# Side-chain swaps in an antibody Fv against a MerR-type protein

The target is an HTH merR-type domain-containing protein from Hyphomicrobiales.

Target sequence: MDANTFDALGSSAIPGRSYAAEDVYTIGDLAREFGVTLRALRFYEDKGLLSPRREGLARLYSPSDRERLTVILKGKRLGFTLAEIRALVAAHEGHGGRDLALTRERCMTQLSQLERQRADIDAAIAELRDTADRLAAAA

Starting heavy (HC) and light (LC) chains, each numbered sequentially: VH: QVQLQQWGAGLLKPSETLSLTCAVYGGSLSDYDLSWIRQPPGKGLEWIGEILVDGTSEYNPSLKSRVTMSVDTSKNQFSLKVSSVTAADTAVYFCAREDLGKNDEIVWGKGTTVTVSS VL: QSVLTQPPSASGTPGQRVSISCSGSSSNIGSNEVWWYQQLPGTAPKLLIFDNNERPSGVPDRFSGSKSGTSASLAISGLRSEDEADYYCAAEDDSLDMEVFGTGTKVTVL

Co-folded model of the target and the binder:
């Protein structure tokens, strides 16, 4: 819409800006964009991580909610708990969860945990390959 | 004490459209996920899809081309349609209303047996 | 093939502890909360555990859930005859964008 208000004339002779609709996202818009379910978005709302407003029966998410969702999904990918994700969202917005803010120390701890999990998976894969080789030789 | 009552045609021929309705008593549709789940005879549960009171829906990708859900807020009901049925659609169909994150509860209908003849 | 795998059956005598495993992947159990349902014969499923290890009001504390990596477990301590039912795990799957259910476990009380 607002691109149309800067139309072919492009001049200051057009008084004021036309009102562009505020950037709002429906629950379906966010689900499609981020590859998450409606159920997940409702879960985050019910846990206080997203705060859509209601217009009639619809949920309308702000750009701030969309940004929160990016932080939520990043924290989830890294393996953080819901409480830690809440703190990440608060810190990202500059409101600072003083008690649960993500620190370098917590990041390094989580990194170590992920590296251990990777090593365990590698060991399991190696064991399974060895087992498969033994079964093929016994055939 | 929320209760779900469901109904619809139980015997269909191949290529027909399955149509089921679920009514909610003692509660509302607002602020809930409204879903359909089916269970083929002797088998496990399969999620079909969900719909919100504003009509926004999400369907199992393997069924998406044949599934439509709708909500009738004036009757406090939501519905499922599955087009072009085959014997593979024979199952018990359940409706459910979910309150995720606040009360962490789900209420199920009693199920409707749908048989697609061969 | 089901995305979440459970043993087809489990059994115990009254008073024993029975555990039911649920094996998934990084796109479901590894990334999302696990739910458990109890289905008594001829009835609809009933929510038993949510958010990996939480119990709804009215579910006895002898039912417990846990999750580790891409696997989850339901434990029934103090097994009773009324616990004879089918049990299903469930989780969101991020790759399929849907809820997925486990293959189901029939618990028999001997």
């Amino acid at each position: 819409m607002d691109a149309n208000t800067f139309d072919a004339l492009g001049s200051s002779a057009i008084p004021g800006r036309s009102y562009a609709a505020e950037d709002v996202y429906t629950i379906g818009d966010l689900a499609r964009e981020f590859g998450v379910t409606l159920r997940a978005l409702r879960f985050y709302e019910d846990k206080g991580l997203l705060s859509p407003r209601r217009e009639g029966l619809a949920r309308l998410y702000s750009p701030s909610d969309r940004e929160r969702l990016t932080v939520i999904l990043k924290g989830k990918r890294l393996g953080f708990t819901l409480a830690e994700i809440r703190a990440l969202v608060a810190a990202h917005e500059g409101h600072g969860g003083r008690d649960l803010a993500l620190t370098r120390e917590r990041c390094m701890t989580q990194l170590s945990q992920l590296e251990r999990q990777r090593a365990d998976i590698d060991a399991a894969i190696a064991e399974l390959r060895d087992t498969a080789d033994r079964l093929a030789a016994a055939a | 004490q929320v209760q779900l009552q469901q109904w619809g045609a139980g015997l269909l021929k191949p290529s027909e459209t399955l149509s089921l309705t679920c009514a909610v008593y003692g509660g509302s549709l607002s602020d809930y996920d409204l879903s359909w789940i089916r269970q083929p005879p002797g088998k496990g549960l399969e999620w079909i899809g969900e719909i919100l009171v504003d009509g926004t829906s999400e369907y199992n990708p393997s069924l998406k081309s044949r599934v439509t859900m709708s909500v009738d807020t004036s009757k406090n009901q939501f519905s499922l349609k599955v087009s072009s049925v085959t014997a593979a659609d024979t199952a018990v169909y359940f409706c459910a209303r979910e309150d995720l994150g606040k009360n962490d509860e789900i209420v199920w209908g009693k199920g409707t047996t749908v048989t697609v003849s061969s | 093939q089901s995305v979440l795998t459970q043993p087809p059956s489990a059994s115990g005598t009254p008073g024993q502890r029975v555990s039911i495993s649920c094996s998934g992947s990084s796109s479901n159990i590894g990334s999302n909360e696990v739910w458990w349902y109890q289905q008594l014969p001829g009835t609809a499923p009933k929510l038993l555990i949510f958010d990996n290890n939480e119990r709804p009001s009215g579910v006895p504390d002898r039912f417990s859930g846990s999750k580790s990596g891409t696997s989850a477990s339901l434990a029934i301590s103090g097994l009773r005859s009324e616990d004879e039912a089918d049990y299903y795990c469930a989780a969101e799957d991020d790759s399929l964008d849907m809820e997925v259910f486990g293959t189901g476990t029939k618990v028999t009380v001997l």

All structures and outcomes here come from computational prediction, not measurement.

## HC Asp54→Leu and LC Ser31→Trp

Q: HC Asp54 in CDR-H2 rests against target Leu57 and Ala58, while LC Ser31 in CDR-L1 grazes target Lys76. Would these swaps hurt binding?

A: Yes, they are predicted to hurt, so the starting design remains the incumbent, the best so far. No reliable pose emerges, and neither swap can be singled out.

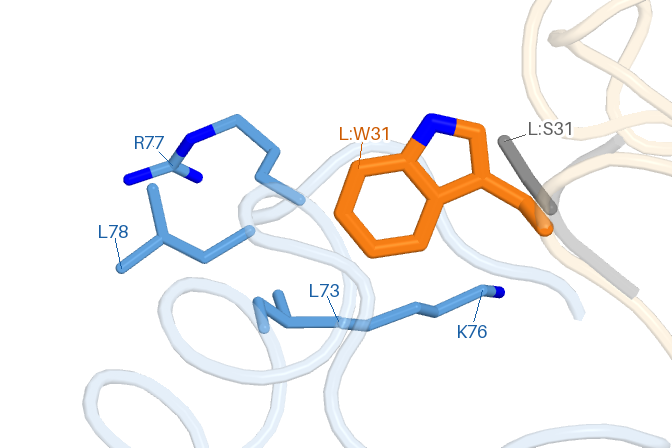
LC Ser31→Trp overlaid on the earlier pose, with the old side chain gray, the new one orange and target residues, including Lys76 and Arg77, blue. Throughout, dashed lines are the polar contacts of just the one model drawn; the description keeps to bonds found in a majority of the models.

## HC Leu52→Asp

Q: HC Leu52 in CDR-H2 lies against target Ile27 and Leu38. Should aspartate here be considered a downgrade?

A: Yes, a predicted downgrade. The mutant cannot be placed confidently, perhaps because burying a charge against hydrophobic side chains is costly.

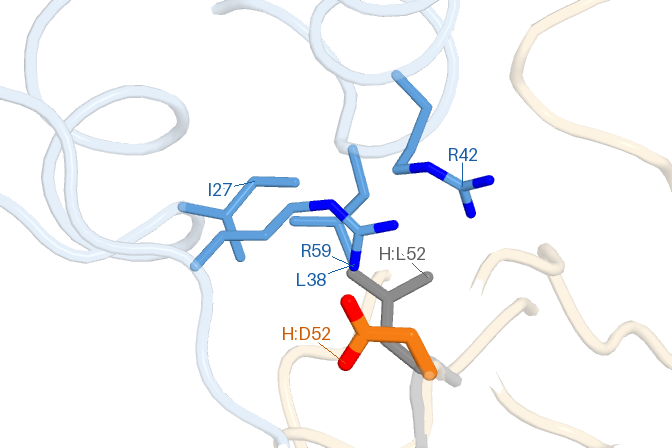
HC Leu52→Asp on the earlier pose, with target Ile27 and Leu38.

## HC Val53→Met and HC Thr56→Ser

Q: In CDR-H2, HC Val53 touches target Leu57, and HC Thr56 touches target Ile27 and Leu38. Would these swaps be a step backward?

A: Yes, modelled binding worsens, and the pose is uncertain. Both swaps remove compact, branched side chains, so either could loosen the fit.

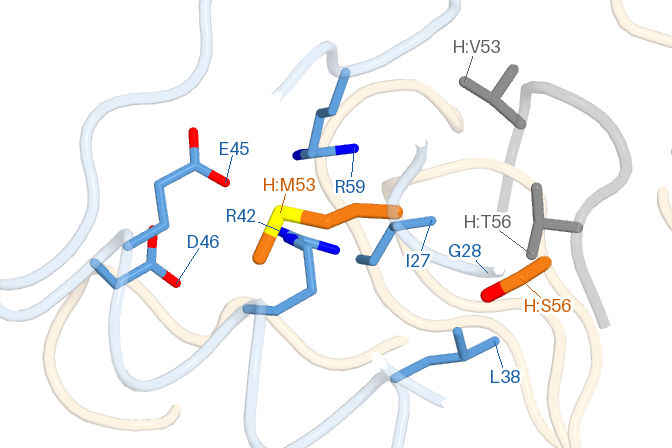
HC Val53→Met and HC Thr56→Ser on the earlier pose, with target Ile27, Leu38 and Arg59.

## LC Asp97→Glu

Q: LC Asp97 in CDR-L3 only brushes target Gly35, Val36 and Thr37. With glutamate, would the binder hold on more firmly?

A: Yes, more firmly in the prediction, and this mutant becomes the incumbent. LC Glu97 settles against target Gly35. The charge is unchanged, so the extra reach probably helps.

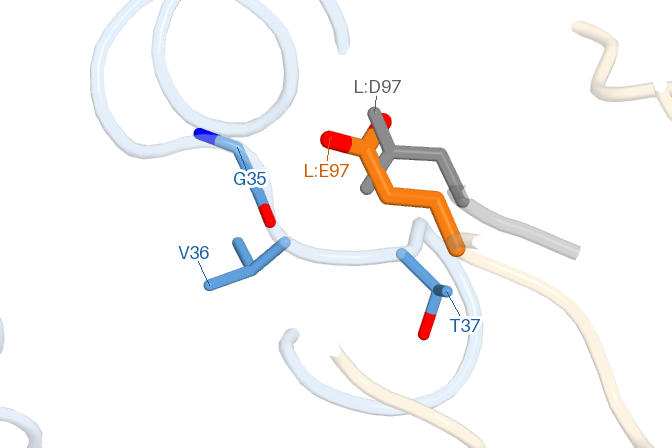
LC Asp97→Glu with target Gly35, Val36 and Thr37.

## HC Leu52→Asp in the LC Glu97 background

Q: HC Leu52 now contacts target Arg42 as well as Ile27 and Leu38. Is the aspartate mutant worse at binding than this incumbent?

A: Yes, it is predicted to be far worse, with no dependable pose. The nearby arginine apparently cannot compensate for losing a hydrophobic side chain.

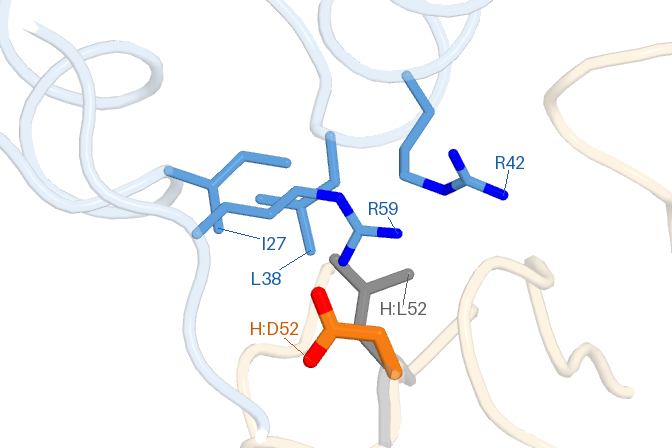
HC Leu52→Asp on the earlier pose, with target Ile27, Leu38 and Arg42.

## HC Asp31→Gln

Q: HC Asp31 in CDR-H1 forms salt bridges with target Arg54 and Arg59, plus a backbone hydrogen bond to target Arg42. Would glutamine hurt binding?

A: Yes, it is expected to hurt badly, and the pose is unresolved. Neutral glutamine cannot form salt bridges, which likely matters among these arginines.

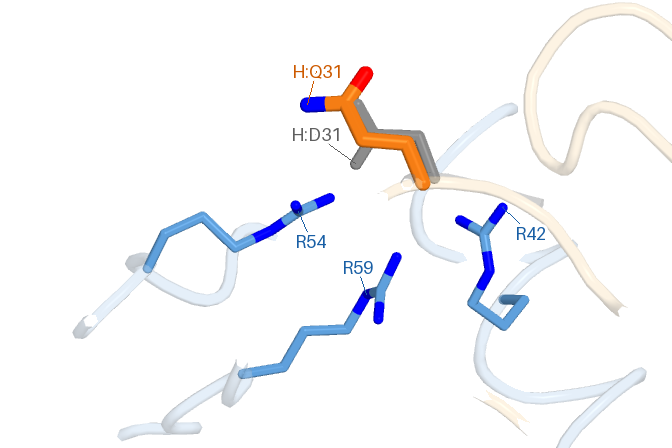
HC Asp31→Gln on the earlier pose, with target Arg42, Arg54 and Arg59.

## HC Ser57→Lys and LC Glu92→Asp

Q: HC Ser57 in CDR-H2 skims target Leu38. LC Glu92 in CDR-L3 hydrogen-bonds to target Thr37 and lies along target Arg39, forming a salt bridge. Is this mutant a downgrade?

A: Yes, a large predicted downgrade, without a trustworthy pose. Aspartate may be too short, or lysine may be unwelcome near an arginine-rich surface; their effects cannot be separated.

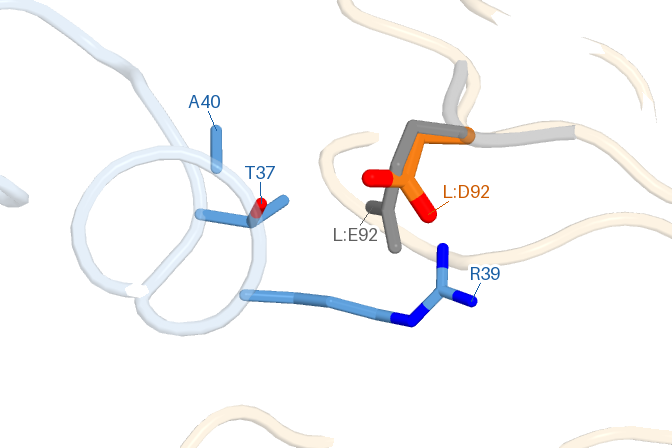
LC Glu92→Asp on the earlier pose, with target Thr37, Arg39 and Ala40.

## HC Leu52→Asp and LC Glu92→Leu

Q: HC Leu52 meets target Ile27, Leu38 and Arg42, while LC Glu92 engages target Thr37 and Arg39. Would swapping both be a step backward?

A: Yes, computed binding worsens sharply, and no convincing pose appears. HC Leu52→Asp is very damaging alone, so this says little about LC Leu92.

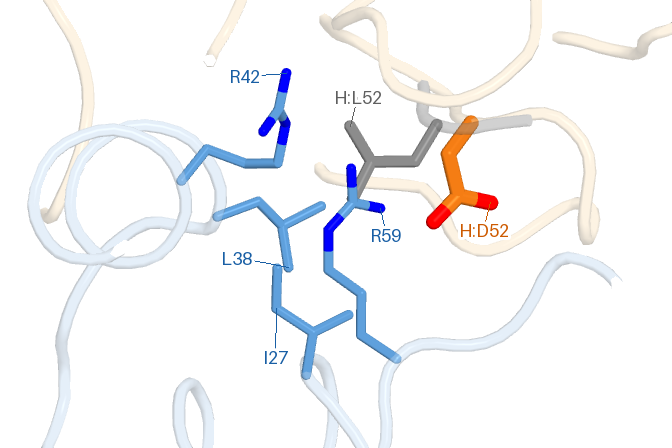
HC Leu52→Asp on the earlier pose, with target Ile27, Leu38 and Arg42.

## HC Asp99→Arg and HC Asn103→Pro

Q: In CDR-H3, HC Asp99 has no stable target contact, and HC Asn103 just reaches target Phe43. Would these swaps give a firmer hold?

A: Yes, the predicted hold is firmer, and both join the incumbent. HC Arg99 forms a salt bridge with target Asp46, despite lying near positive target Arg42. HC Pro103 makes no lasting contact, while HC Asp33 gains packing against target Arg39, and HC Leu100 against target Phe43. The new charge pair plausibly helps, though proline may also shape the loop.

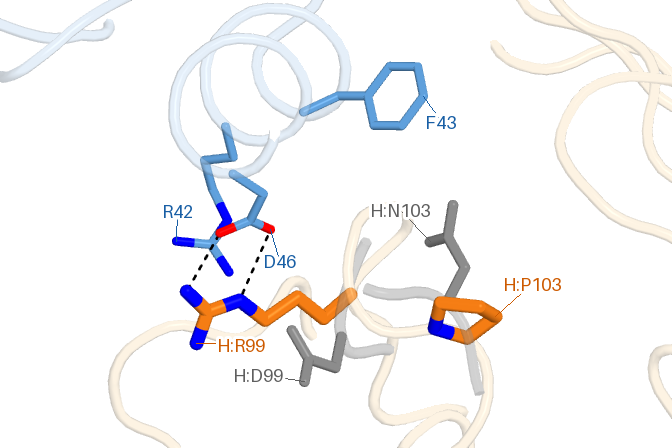
HC Asp99→Arg and HC Asn103→Pro with target Arg42, Phe43 and Asp46.

## HC Tyr32→His and LC Glu92→Leu

Q: HC Tyr32 in CDR-H1 grazes target Arg42, and LC Glu92 still bonds with target Thr37 and Arg39. Is this mutant worse at binding than the incumbent?

A: No, it is predicted to be better, and both swaps carry forward. HC His32 also only grazes target Arg42. LC Leu92 gives up the polar bonds but nestles against target Arg39 and Ala40.

Elsewhere, HC Glu50 gains a salt bridge to target Arg39, and the HC Ser30 backbone hydrogen-bonds to target Arg54 and Arg59, although some HC packing against target Leu38 and Arg39 is lost. Leucine may suit the arginine's hydrocarbon stem while other acids satisfy its charge, but neither swap can take sole credit.

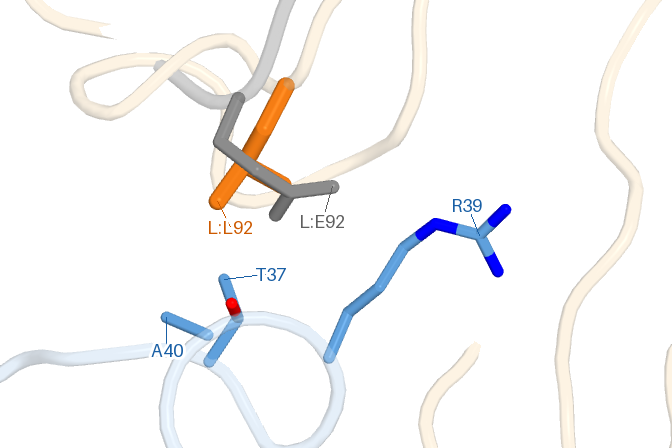
LC Glu92→Leu with target Thr37, Arg39 and Ala40.

## HC Arg99→Asp

Q: HC Arg99 pairs with target Asp46 but sits near target Arg42. Would restoring aspartate hurt binding?

A: Yes, it is predicted to hurt greatly. HC Asp99 pairs with target Arg42 instead, and the HC Ser30 hydrogen bonds disappear. This lone swap shows that arginine matters here, probably through its bridge to target Asp46.

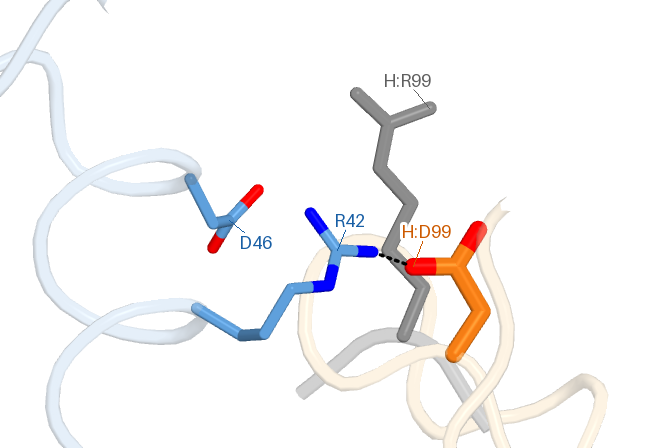
HC Arg99→Asp with target Arg42 and Asp46.

## HC Glu58→Ile

Q: HC Glu58 in CDR-H2 leans on target Thr37 and Leu38, hydrogen-bonding to the latter's backbone. Should isoleucine count as a downgrade?

A: Yes, a severe computed downgrade, with no reliable placement. Isoleucine's side chain cannot accept that hydrogen bond, a likely cause.

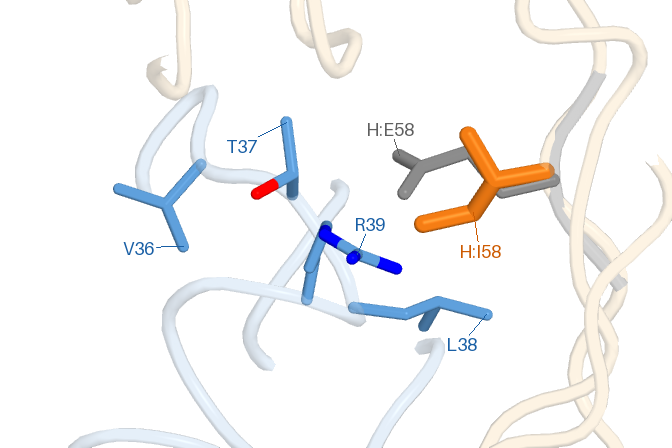
HC Glu58→Ile on the earlier pose, with target Thr37 and Leu38.

## HC Thr56→Leu

Q: HC Thr56 sits against target Ile27 and Leu38. Would leucine be a step backward?

A: Yes, predicted binding falls steeply. HC Leu56 keeps target Leu38 but loses target Ile27. HC Ser35 gains a hydrogen bond to target Arg39, while those from HC Ser30 vanish. Shape seems to matter more here than added hydrophobicity.

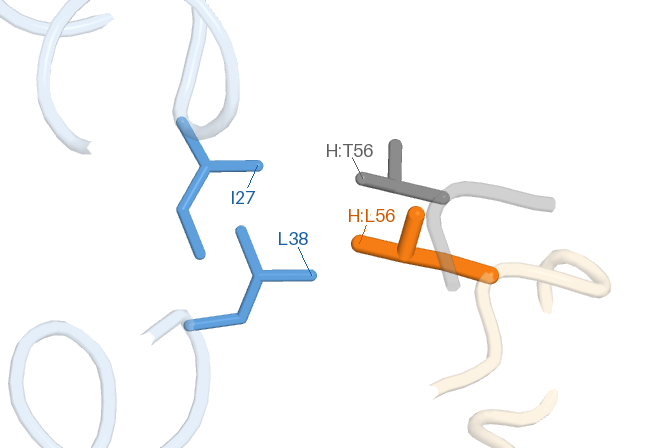
HC Thr56→Leu with target Ile27 and Leu38.

## HC Asp54→Ser

Q: HC Asp54 contacts target Leu57 and Ala58. With serine, would the binder hold on more firmly?

A: No, far less firmly by prediction, and the pose is uncertain. Those packing contacts do not readily explain so large a loss; charge near target Arg59 may contribute.

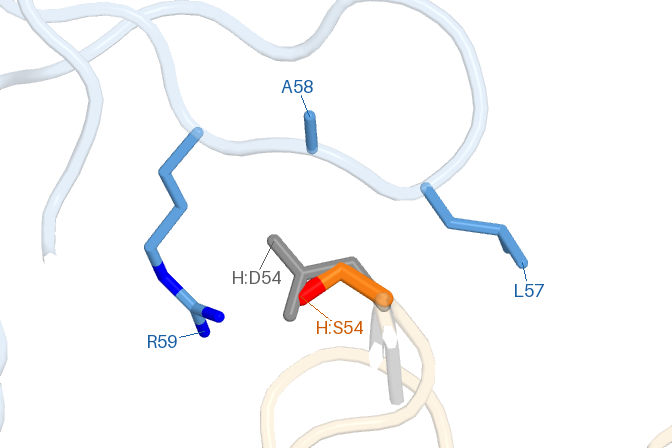
HC Asp54→Ser on the earlier pose, with target Leu57, Ala58 and Arg59.

## HC Ser30→Val and HC Leu52→Tyr

Q: HC Ser30 in CDR-H1 bonds through its backbone to target Arg54 and Arg59, while HC Leu52 touches target Ile27 and Arg42. Is this mutant worse at binding?

A: Yes, far worse as modelled. HC Val30 loses those bonds and merely brushes target Leu57. HC Tyr52 keeps target Arg42 and hydrogen-bonds to target Arg59, but leaves target Ile27. Neighbouring contacts rearrange, with new salt bridges from HC Asp33 and HC Glu50. The bulky ring may shift the fit, though either swap could be responsible.

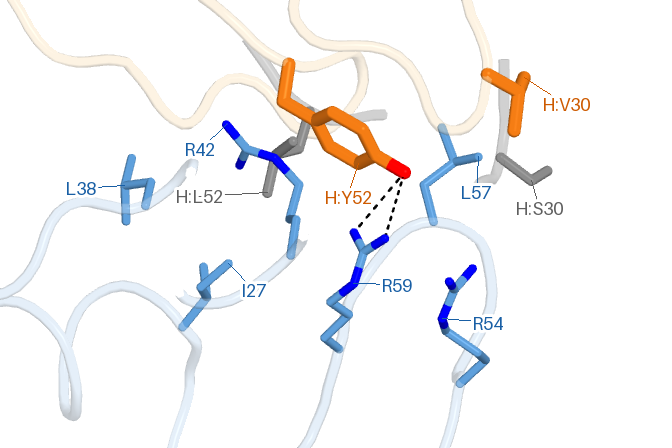
HC Ser30→Val and HC Leu52→Tyr with target Ile27, Arg42, Arg54 and Arg59.

## HC Thr56→Ser and HC Gly101→Arg

Q: HC Thr56 touches target Ile27 and Leu38, and HC Gly101 in CDR-H3 makes a backbone hydrogen bond to target Asp46. Would these swaps hurt binding?

A: Yes, they are predicted to hurt severely. HC Ser56 loses target Ile27, HC Arg101 touches target Asp46 without the backbone bond, and the HC Ser30 bonds disappear. Losing either threonine's methyl group or glycine's flexibility could explain it.

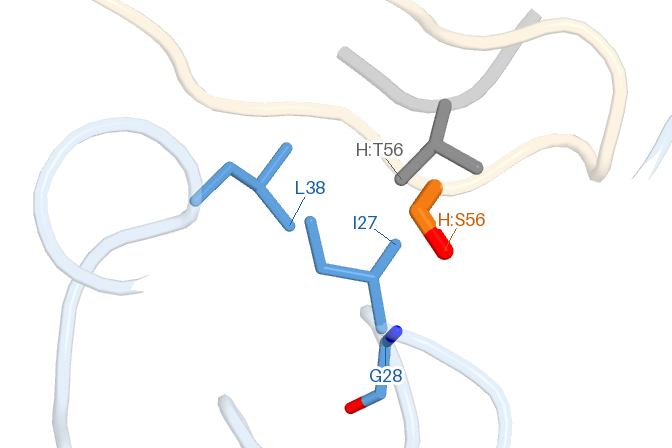
HC Thr56→Ser with target Ile27, Gly28 and Leu38.

## The final design and what this target wants

The best design carries HC Tyr32→His, HC Asp99→Arg, HC Asn103→Pro, LC Glu92→Leu and LC Asp97→Glu. It is predicted to bind far better than the start, with moderate confidence in the modelled interface.

Final sequence: VH: QVQLQQWGAGLLKPSETLSLTCAVYGGSLSDHDLSWIRQPPGKGLEWIGEILVDGTSEYNPSLKSRVTMSVDTSKNQFSLKVSSVTAADTAVYFCARERLGKPDEIVWGKGTTVTVSS VL: QSVLTQPPSASGTPGQRVSISCSGSSSNIGSNEVWWYQQLPGTAPKLLIFDNNERPSGVPDRFSGSKSGTSASLAISGLRSEDEADYYCAALDDSLEMEVFGTGTKVTVL

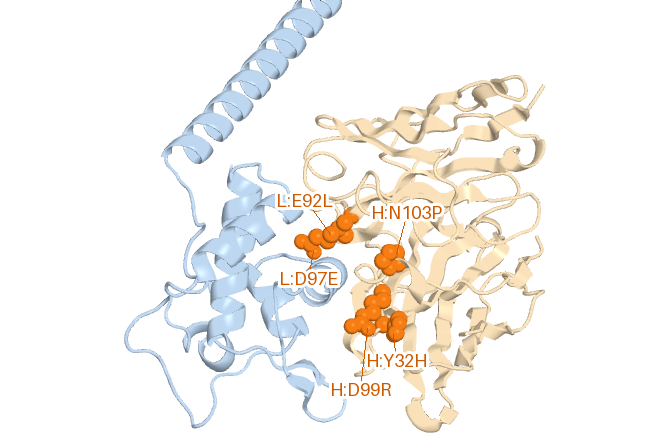
The final complex, with the target pale blue, the binder pale orange and side chains that differ from the start as orange spheres.

The predictions favor acids facing the target's basic residues: HC Asp31 at target Arg54, HC Asp33 at target Arg42, and HC Glu50, HC Glu98 and LC Glu99 around target Arg39. LC Asp51 and LC Asp94 pair with target Lys47 and Lys76. Of these acids, only HC Asp31 is tested by a swap. Opposite target Asp46, the preference switches to a positive residue, HC Arg99.

They also favor a close fit around target Ile27, Thr37 and Leu38, supplied by hydrophobic HC Leu52, small branched HC Thr56 and hydrogen-bonding HC Glu58. Aspartate suits HC position 54, the longer glutamate suits LC position 97, and LC position 92 can be leucine, at least alongside HC His32.

The predictions argue against aspartate at HC positions 52 or 99, neutral replacements for the acids at HC positions 31, 54 and 58, and swaps that give up contact with target Ile27.